# Fitting a nanobody to ribonuclease VapC

A glutamate sits among leucines on one helix of the bacterial ribonuclease VapC, placing a negative charge beside a hydrophobic patch. This surface is the target, and the binder is a nanobody. All structures and binding effects described here come from computation rather than experiment.

The target sequence: MKHLLDTHVAVWWLTDDRRLTRAHARVLERAERSGTPVGLSAISLWEIAKLVERRRIELDQTIDESLAELEAHPGFAVLPLSARIAVESTRLGARFPSDPVDQIIAATARCHALTLLTVDERIIESGAVAVG

The starting nanobody: DVQLVESGGGVVQPGGSLRLSCVASGYKFPFKYMGWYRQAPGKEREKVAHIFFRLFQSYADSAKGRFTISRDESKNTVYLQMNSLRPEDTAAYYCRAARKFWTKQYWGQGTLVTVSS

Predicted starting complex, target first:
């Protein structure tokens, strides 16, 4: 496992949204071809559930079915919050964005030595996490 | 236009085997997610087996060890090999496909499997 998706990249990939960059699409295609699982933070599952609840995204299946299928599929690795990750999320530096979800996602990537797929320039410019 | 056509259903005795096929056609090929569902009379439709990406497979507990999902990309076809069939496997079997995990889901019309003495 080499990559962690931020929530937006995960949603764009899984819904075939045109906002997914060509560079990220190629990374995900390589993971597919090699049989390498792609990581997600458990907090991203919560964010996706909130997006569906608020009708910001629409799925052909219920949110229960959609997330259960994602969690059960061996192509994905859902990474839980841990004490180590919680502490690391407070150590990303003063320039890292203040959003708690972004902090947890970046700390998850750090603790698992994963490259974060994100388009958020503030996260990228922070230098706090390896980005792809 | 996307079409999924199932075949291979029929009547078999308990302990028998069947191989289901689903041929996909259309301009949005290949599908990243392909799988099989079944629905017995009076029951909810349930998952049987799925294949995602090229290498990742998932099975319902009721199918593990007896059923095998596979695909032939050159024929745009997904298969379900069903062995050691039981009366409780009697159902209409439906093919499902999607371009990505959360895109539009396409369904076939179904093929009937009857397992009886």
């Amino acid at each position: 496992m080499k990559h962690l998706l931020d929530t937006h990249v995960a949603v764009w990939w899984l819904t075939d949204d045109r906002r997914l960059t060509r560079a990220h699409a190629r990374v995900l295609e390589r993971a597919e071809r090699s049989g390498t699982p792609v990581g997600l933070s458990a907090i991203s599952l919560w964010e996706i559930a909130k997006l569906v609840e608020r009708r910001r995204i629409e799925l052909d299946q219920t949110i229960d079915e959609s997330l259960a299928e994602l969690e059960a599929h061996p192509g994905f690795a859902v990474l839980p919050l841990s004490a180590r990750i919680a502490v690391e999320s407070t150590r990303l530096g003063a320039r890292f964005p203040s959003d708690p979800v972004d902090q947890i996602i970046a700390a998850t990537a750090r603790c698992h030595a994963l490259t974060l797929l994100t388009v958020d320039e503030r996260i990228i410019e922070s230098g706090a996490v390896a980005v792809g | 236009d996307v079409q999924l056509v199932e075949s291979g259903g029929g009547v078999v005795q308990p302990g028998g085997s069947l191989r289901l096929s689903c041929v996909a056609s259309g301009y949005k090929f290949p599908f990243k997610y392909m799988g099989w569902y079944r629905q017995a009379p009076g029951k909810e439709r349930e998952k049987v087996a799925h294949i995602f990406f090229r290498l990742f497979q998932s099975y319902a507990d009721s199918a593990k060890g007896r059923f095998t999902i596979s695909r032939d990309e050159s024929k745009n076809t997904v298969y379900l090999q069903m062995n050691s069939l039981r009366p409780e496997d009697t159902a209409a079997y439906y093919c499902r496909a999607a371009r990505k995990f959360w895109t539009k889901q396409y369904w076939g019309q179904g093929t009937l499997v009857t397992v009886s003495s």

Residues are numbered sequentially along each chain, not by an antibody scheme. At the start, the binder's CDR3 residue W102 nestles against target L14, T15, I48, L59, S66, L67 and L70, while CDR2 covers the region around target G35 and H73. Each step edits the template, meaning the best design so far, and is judged against it.

## CDR1 and the base of CDR3

What happens when the binder takes Y33→N in CDR1? The calculation has no real preference. Binder Y33 only grazes target E69, and the shorter asparagine finds no lasting partner, so there seems little to lose. Binder F56 picks up target T36 and P37 without apparent benefit, and the template stays.

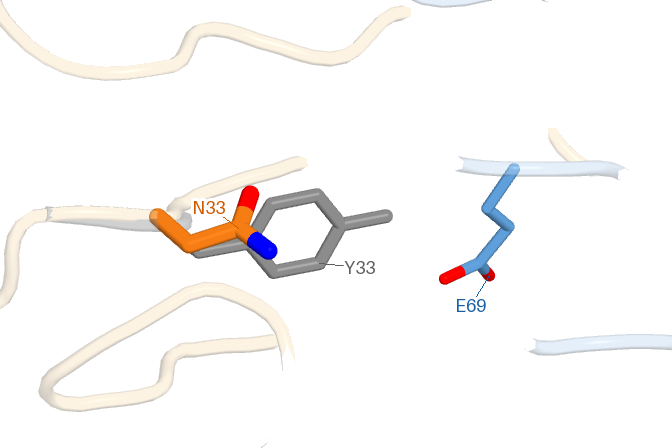
Binder edit Y33→N, with the old side chain in gray, the new one in orange and target E69 in blue. In every panel, a dashed line is a polar contact in that particular model; the text follows the consensus of the predictions, so the two can differ.

How does R96→S, at the base of the binder's CDR3, fare? It is disfavored by the calculation. The arginine forms a salt bridge with target E69 and a hydrogen bond to target Q61. Serine is short and uncharged and probably cannot replace them, although the edited binder has no reliable pose to inspect. R96 is kept.

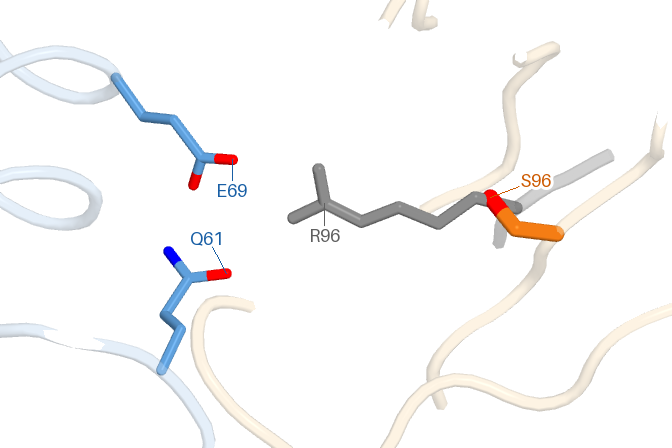
Binder edit R96→S, shown with target Q61 and E69.

## CDR2 and the flanks of CDR3

What follows from pairing F52→N with F56→G in the binder's CDR2? The result is about level with the template, and neither edit is kept. Binder N52 rests on target H73 as the phenylalanine does, and adds a hydrogen bond to it. Glycine gives up the contacts of binder F56 with target G35, H73, P74 and G75, while binder R54 gains target R33 and binder K100 gains target W13. Gains may offset losses, but this step cannot separate them.

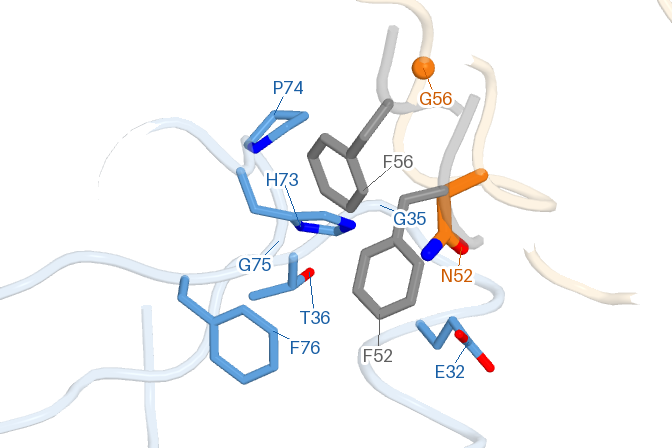
Binder edits F52→N and F56→G, with target residues including G35, H73, P74 and G75.

Does K104→R in the binder's CDR3 make a difference? The calculation rates the two designs about equally. Lysine and arginine are both positive, and each merely brushes target D60, so the interface apparently sees little change. The template keeps its lysine.

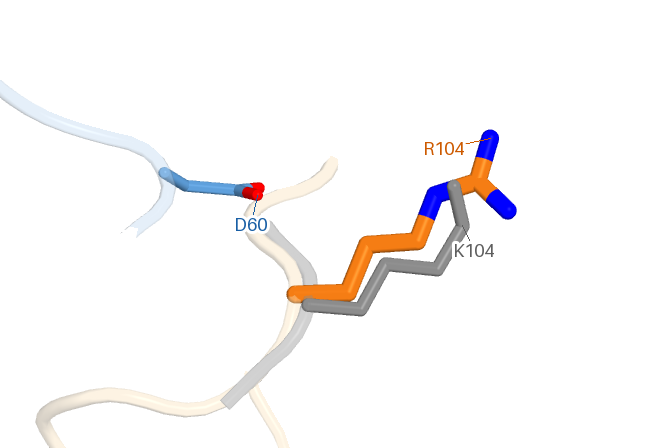
Binder edit K104→R beside target D60.

What about R99→S, in the same loop? It is neither favored nor disfavored. Binder R99 lies against target D16 and forms a salt bridge with it, whereas serine hardly reaches it. Binder K100 also pairs with that aspartate in the template, which may make the arginine dispensable. The edit is not carried forward.

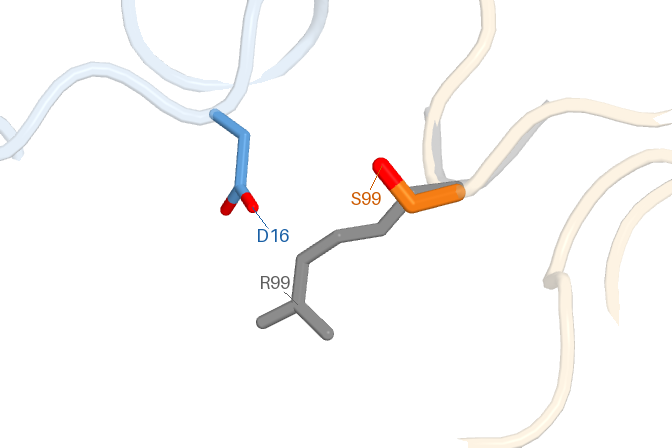
Binder edit R99→S beside target D16.

What does F52→Y do in the binder's CDR2? It is strongly favored by the calculation and enters the template. The tyrosine keeps the ring's contact with target H73 and extends it to target P74. Nearby, binder F56 leaves target H73 and gains target T36 and P37. A plausible reading is that the added hydroxyl lengthens the side chain enough to seat both rings better, since no new hydrogen bond appears.

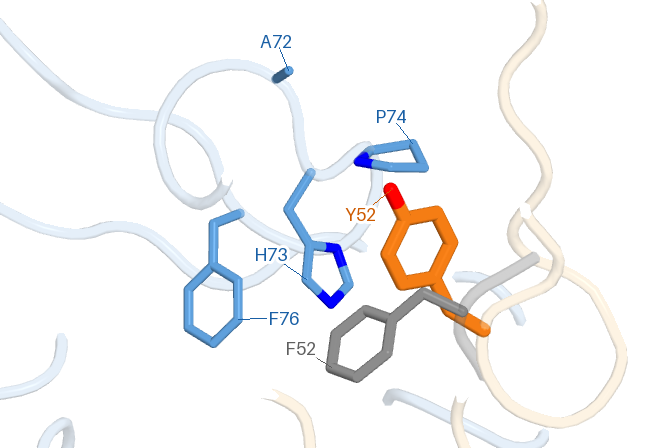
Binder edit F52→Y among target A72, H73, P74 and F76.

## Around the tip of CDR3

How is F101→L, at the tip of the binder's CDR3, received? The calculation is indifferent, so F101 stays in the template. Leucine meets the same target residues as phenylalanine: L14, E69, L70 and H73. This suggests that the position needs hydrophobic bulk but no aromatic ring. Elsewhere, binder K100 gains a hydrogen bond to the backbone of target W13, and binder Q105 loses its packing against target D60.

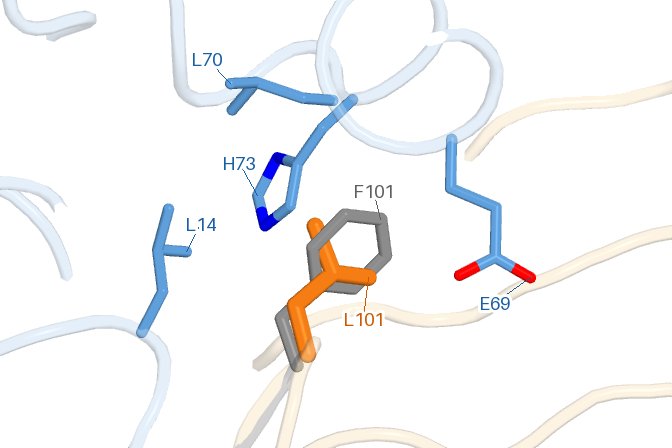
Binder edit F101→L among target L14, E69, L70 and H73.

What if F101→W and T103→L are made together, on either side of binder W102? The pair is strongly disfavored and is dropped. In the template, binder F101 sits among target L14, E69, L70 and H73, and binder T103 rests on target T15. Both replacements are larger and could crowd the loop tip, but the edited binder cannot be placed with confidence, and neither edit can be singled out.

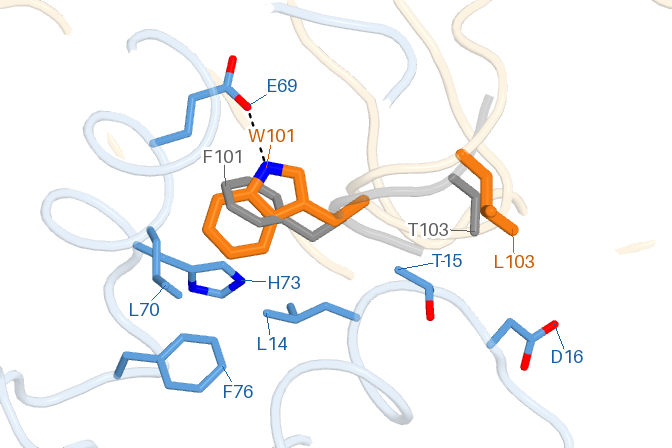
Binder edits F101→W and T103→L, with target residues including L14, T15, L70 and H73.

How does the binder respond to T103→W alone? The calculation strongly disfavors it, and threonine stays. The contact with target T15 disappears, and the tryptophan only skims target D60. Packing is also lost between binder Q105 and target D60, and between binder F56 and target P37. The indole ring is probably too large for the space that threonine occupies.

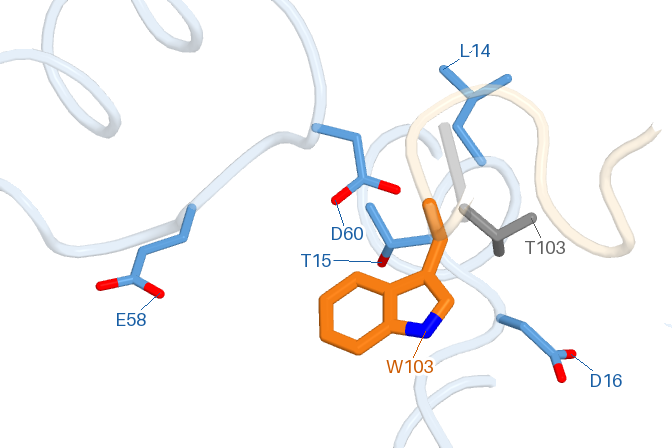
Binder edit T103→W, shown with target L14, T15, D16, E58 and D60.

Farther along the binder's CDR3, what comes of Q105→R? This edit is disfavored and is left out. The backbone hydrogen bond to target D60 survives, while packing moves from target D60 to Q61. The arginine also makes a hydrogen bond to target Q61 and a salt bridge with target E69. In CDR2, however, binder L55 loses target S34 and G35, and binder F56 loses target T36. The new polar contacts may come at the expense of the fit across the interface.

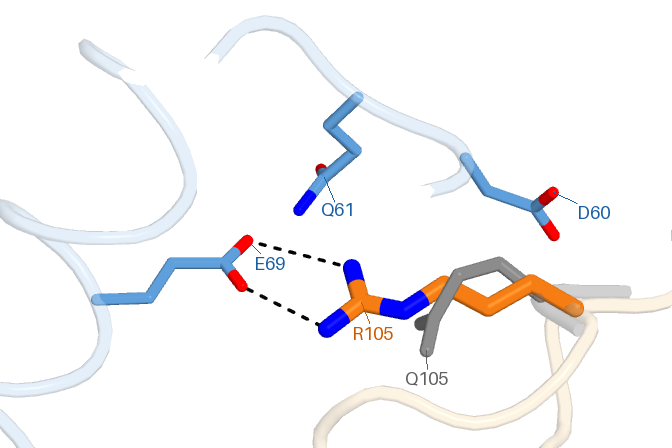
Binder edit Q105→R near target D60, Q61 and E69.

Where does combining R99→S with F101→Y in the binder's CDR3 lead? The design is strongly disfavored by the calculation, and the template stands. Serine again all but loses target D16. Binder Y101 keeps target E69 and H73 but loses target L14 and L70, the binder shifts position, and its F56 leaves target T36 and P37. Because R99→S alone is neutral on the earlier template, the tyrosine is the likelier cause, perhaps because its hydroxyl is poorly suited to a leucine-lined patch.

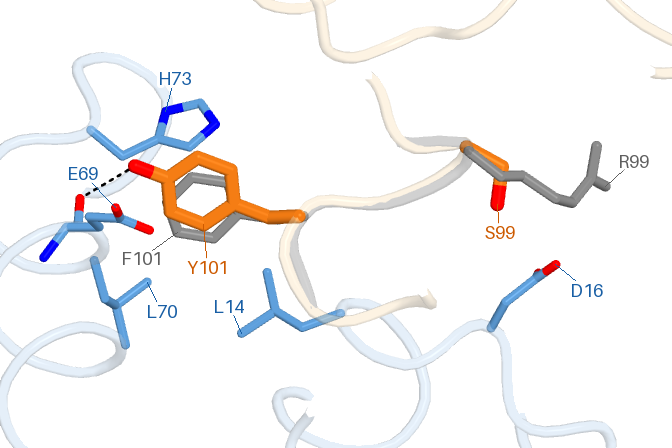
Binder edits R99→S and F101→Y, with target L14, D16, E69, L70 and H73.

## Across CDR2 and CDR3

What is the effect of Q57→L in the binder's CDR2 together with T103→M in CDR3? The calculation disfavors the pair, and neither is kept. Binder position 57 only grazes target P74, before and after. Methionine retains threonine's contact with target T15 and adds target D16. Binder F56 gains target E32 and binder K100 bonds to the backbone of target W13, while binder Q105 stops packing against target D60. These contacts do not readily explain the result.

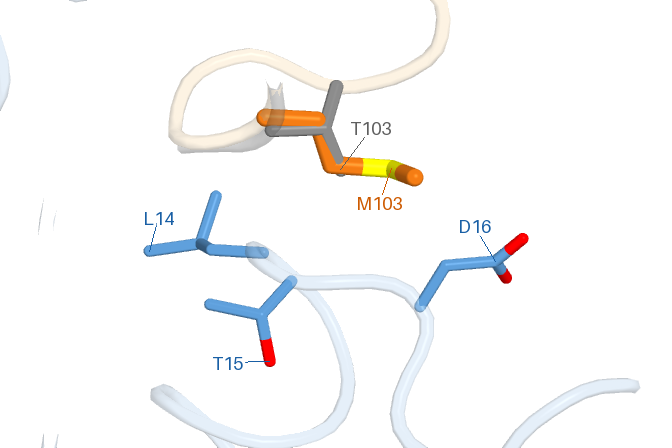
Binder edit T103→M near target L14, T15 and D16.

How do F53→L and S58→R, both in the binder's CDR2, fare? They are disfavored, leaving the template unchanged. Leucine lies against target E32 as phenylalanine does, and arginine trades serine's faint contact with target P74 for packing against target A72. CDR3 gains contacts with target W13, L14 and D16, but binder L55 loses target S34 and G35, and binder F56 also loses G35. That loosening may be the cost, though either edit could cause it.

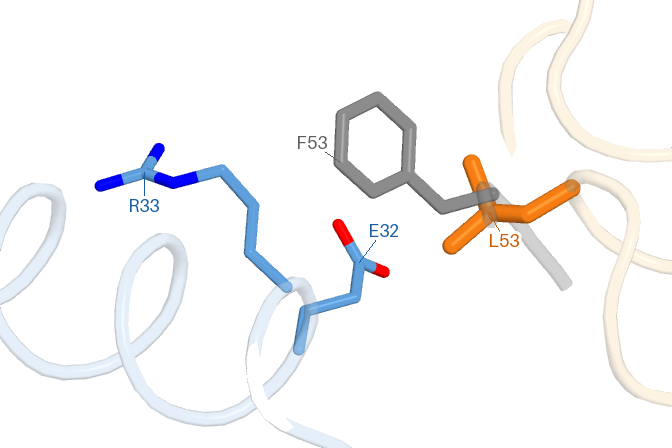
Binder edit F53→L beside target E32 and R33.

What does R96→Y do at the base of the binder's CDR3? It is strongly disfavored by the calculation, so arginine remains. The tyrosine makes no consistent contact, forfeiting the bonds to target Q61 and E69, and binder F56 loses target P37. With both a small and a large neutral replacement disfavored, the position seems to need positive charge within reach of target E69.

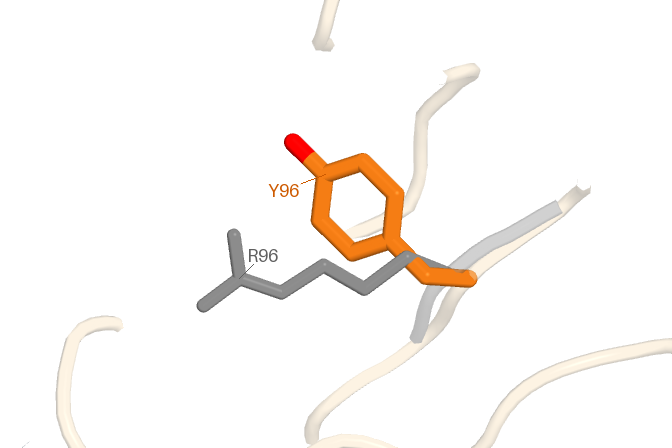
Binder edit R96→Y, with the old binder laid onto the new pose and no target residue near enough to draw.

What happens when F53→G in the binder's CDR2 accompanies F101→L in CDR3? The calculation favors the pair, and both edits join the template. Binder L101 keeps target L14, E69, L70 and H73. Glycine nearly gives up target E32, which now accepts a hydrogen bond from binder Y33 and meets binder F56, while binder L55 gains target R33. Binder K32 and K100 lose their salt bridges with target E32 and D16, respectively, and binder Q105 loses its backbone hydrogen bond to target D60.

Since F101→L alone is neutral on the same template, the gain points to F53→G, by itself or in concert with the leucine. Removing the side chain altogether may let its neighbors close in around target E32.

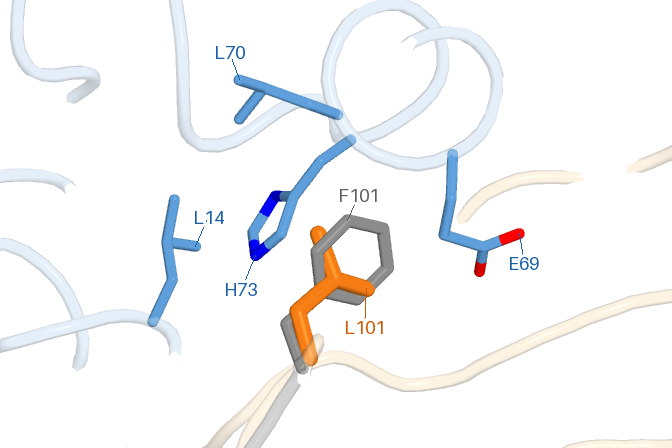
Binder edit F101→L, shown with target L14, E69, L70 and H73.

How does the binder do with L55→D in CDR2 and K100→I in CDR3? This combination is strongly disfavored and is set aside. Binder L55 lies along target R33, S34 and G35, whereas aspartate only brushes that stretch. Isoleucine keeps lysine's contact with target D16 but swaps target W13 for L14. Binder K32 and Q105 regain their earlier partners, yet binder Y33 loses its bond to target E32, and binder F56 loses target T36 and P37. Adding negative charge near target E32 and removing positive charge near target D16 could each contribute.

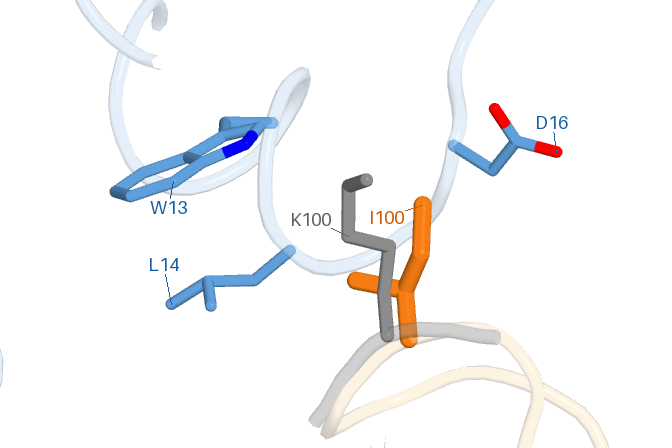
Binder edit K100→I near target W13, L14 and D16.

What results from R54→F with F56→G in the binder's CDR2? The calculation disfavors them, and the template holds. Binder R54 rests on target R33, while phenylalanine only skims target E32. Glycine reduces the broad footprint of binder F56 to a faint touch on target P74. Binder L55 moves from target R33 and S34 to E32 and G75, and binder Y33 bonds to target H73. Lost packing is a plausible cause, but F56→G also appears in an earlier neutral pair, so its own cost is uncertain.

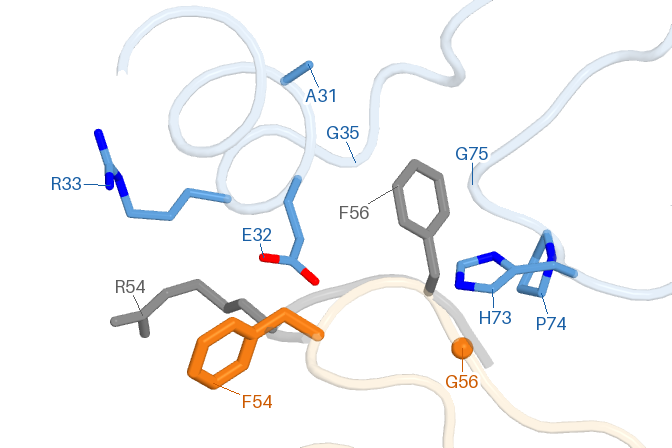
Binder edits R54→F and F56→G, with target residues including E32, R33, G35 and P74.

## The whole interface

The best design carries F52→Y, F53→G and F101→L. The calculation strongly favors it over the start, and its interface is predicted with confidence.

Its sequence: DVQLVESGGGVVQPGGSLRLSCVASGYKFPFKYMGWYRQAPGKEREKVAHIYGRLFQSYADSAKGRFTISRDESKNTVYLQMNSLRPEDTAAYYCRAARKLWTKQYWGQGTLVTVSS

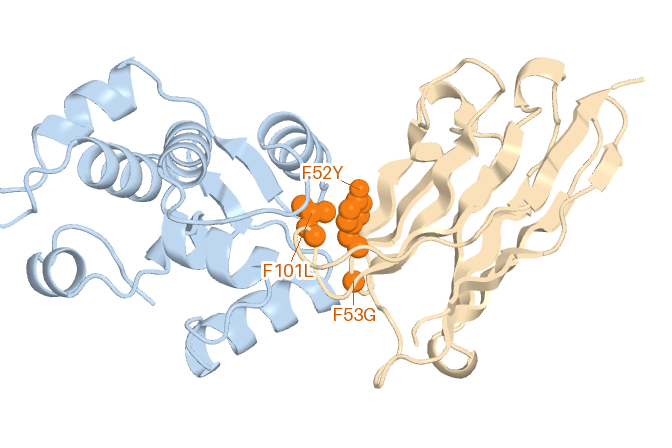
The final complex, with the target in pale blue, the binder in pale orange and side chains that differ from the start as orange spheres.

In CDR3, the predictions favor a hydrophobic tip supported by a positive charge. Binder W102, never edited, fills the hydrophobic patch and hydrogen-bonds to the backbones of target L14 and S66. Beside it, binder position 101 suits leucine or phenylalanine, and position 103 suits the compact threonine. Binder R96 is best kept opposite target E69, whereas binder positions 99 and 104 tolerate the single edits tried.

In CDR2, the predictions favor tyrosine at binder position 52, against target H73 and P74, and glycine at 53, at least alongside L101. Binder L55 and F56 then supply nonpolar packing along the target from E32 to P37.

The predictions argue against neutral replacements for binder R96, tryptophan at 103 and arginine at 105. Less certainly, because the evidence comes from paired edits, they also discourage tyrosine or tryptophan at 101, leucine or methionine at 103, and aspartate at 55.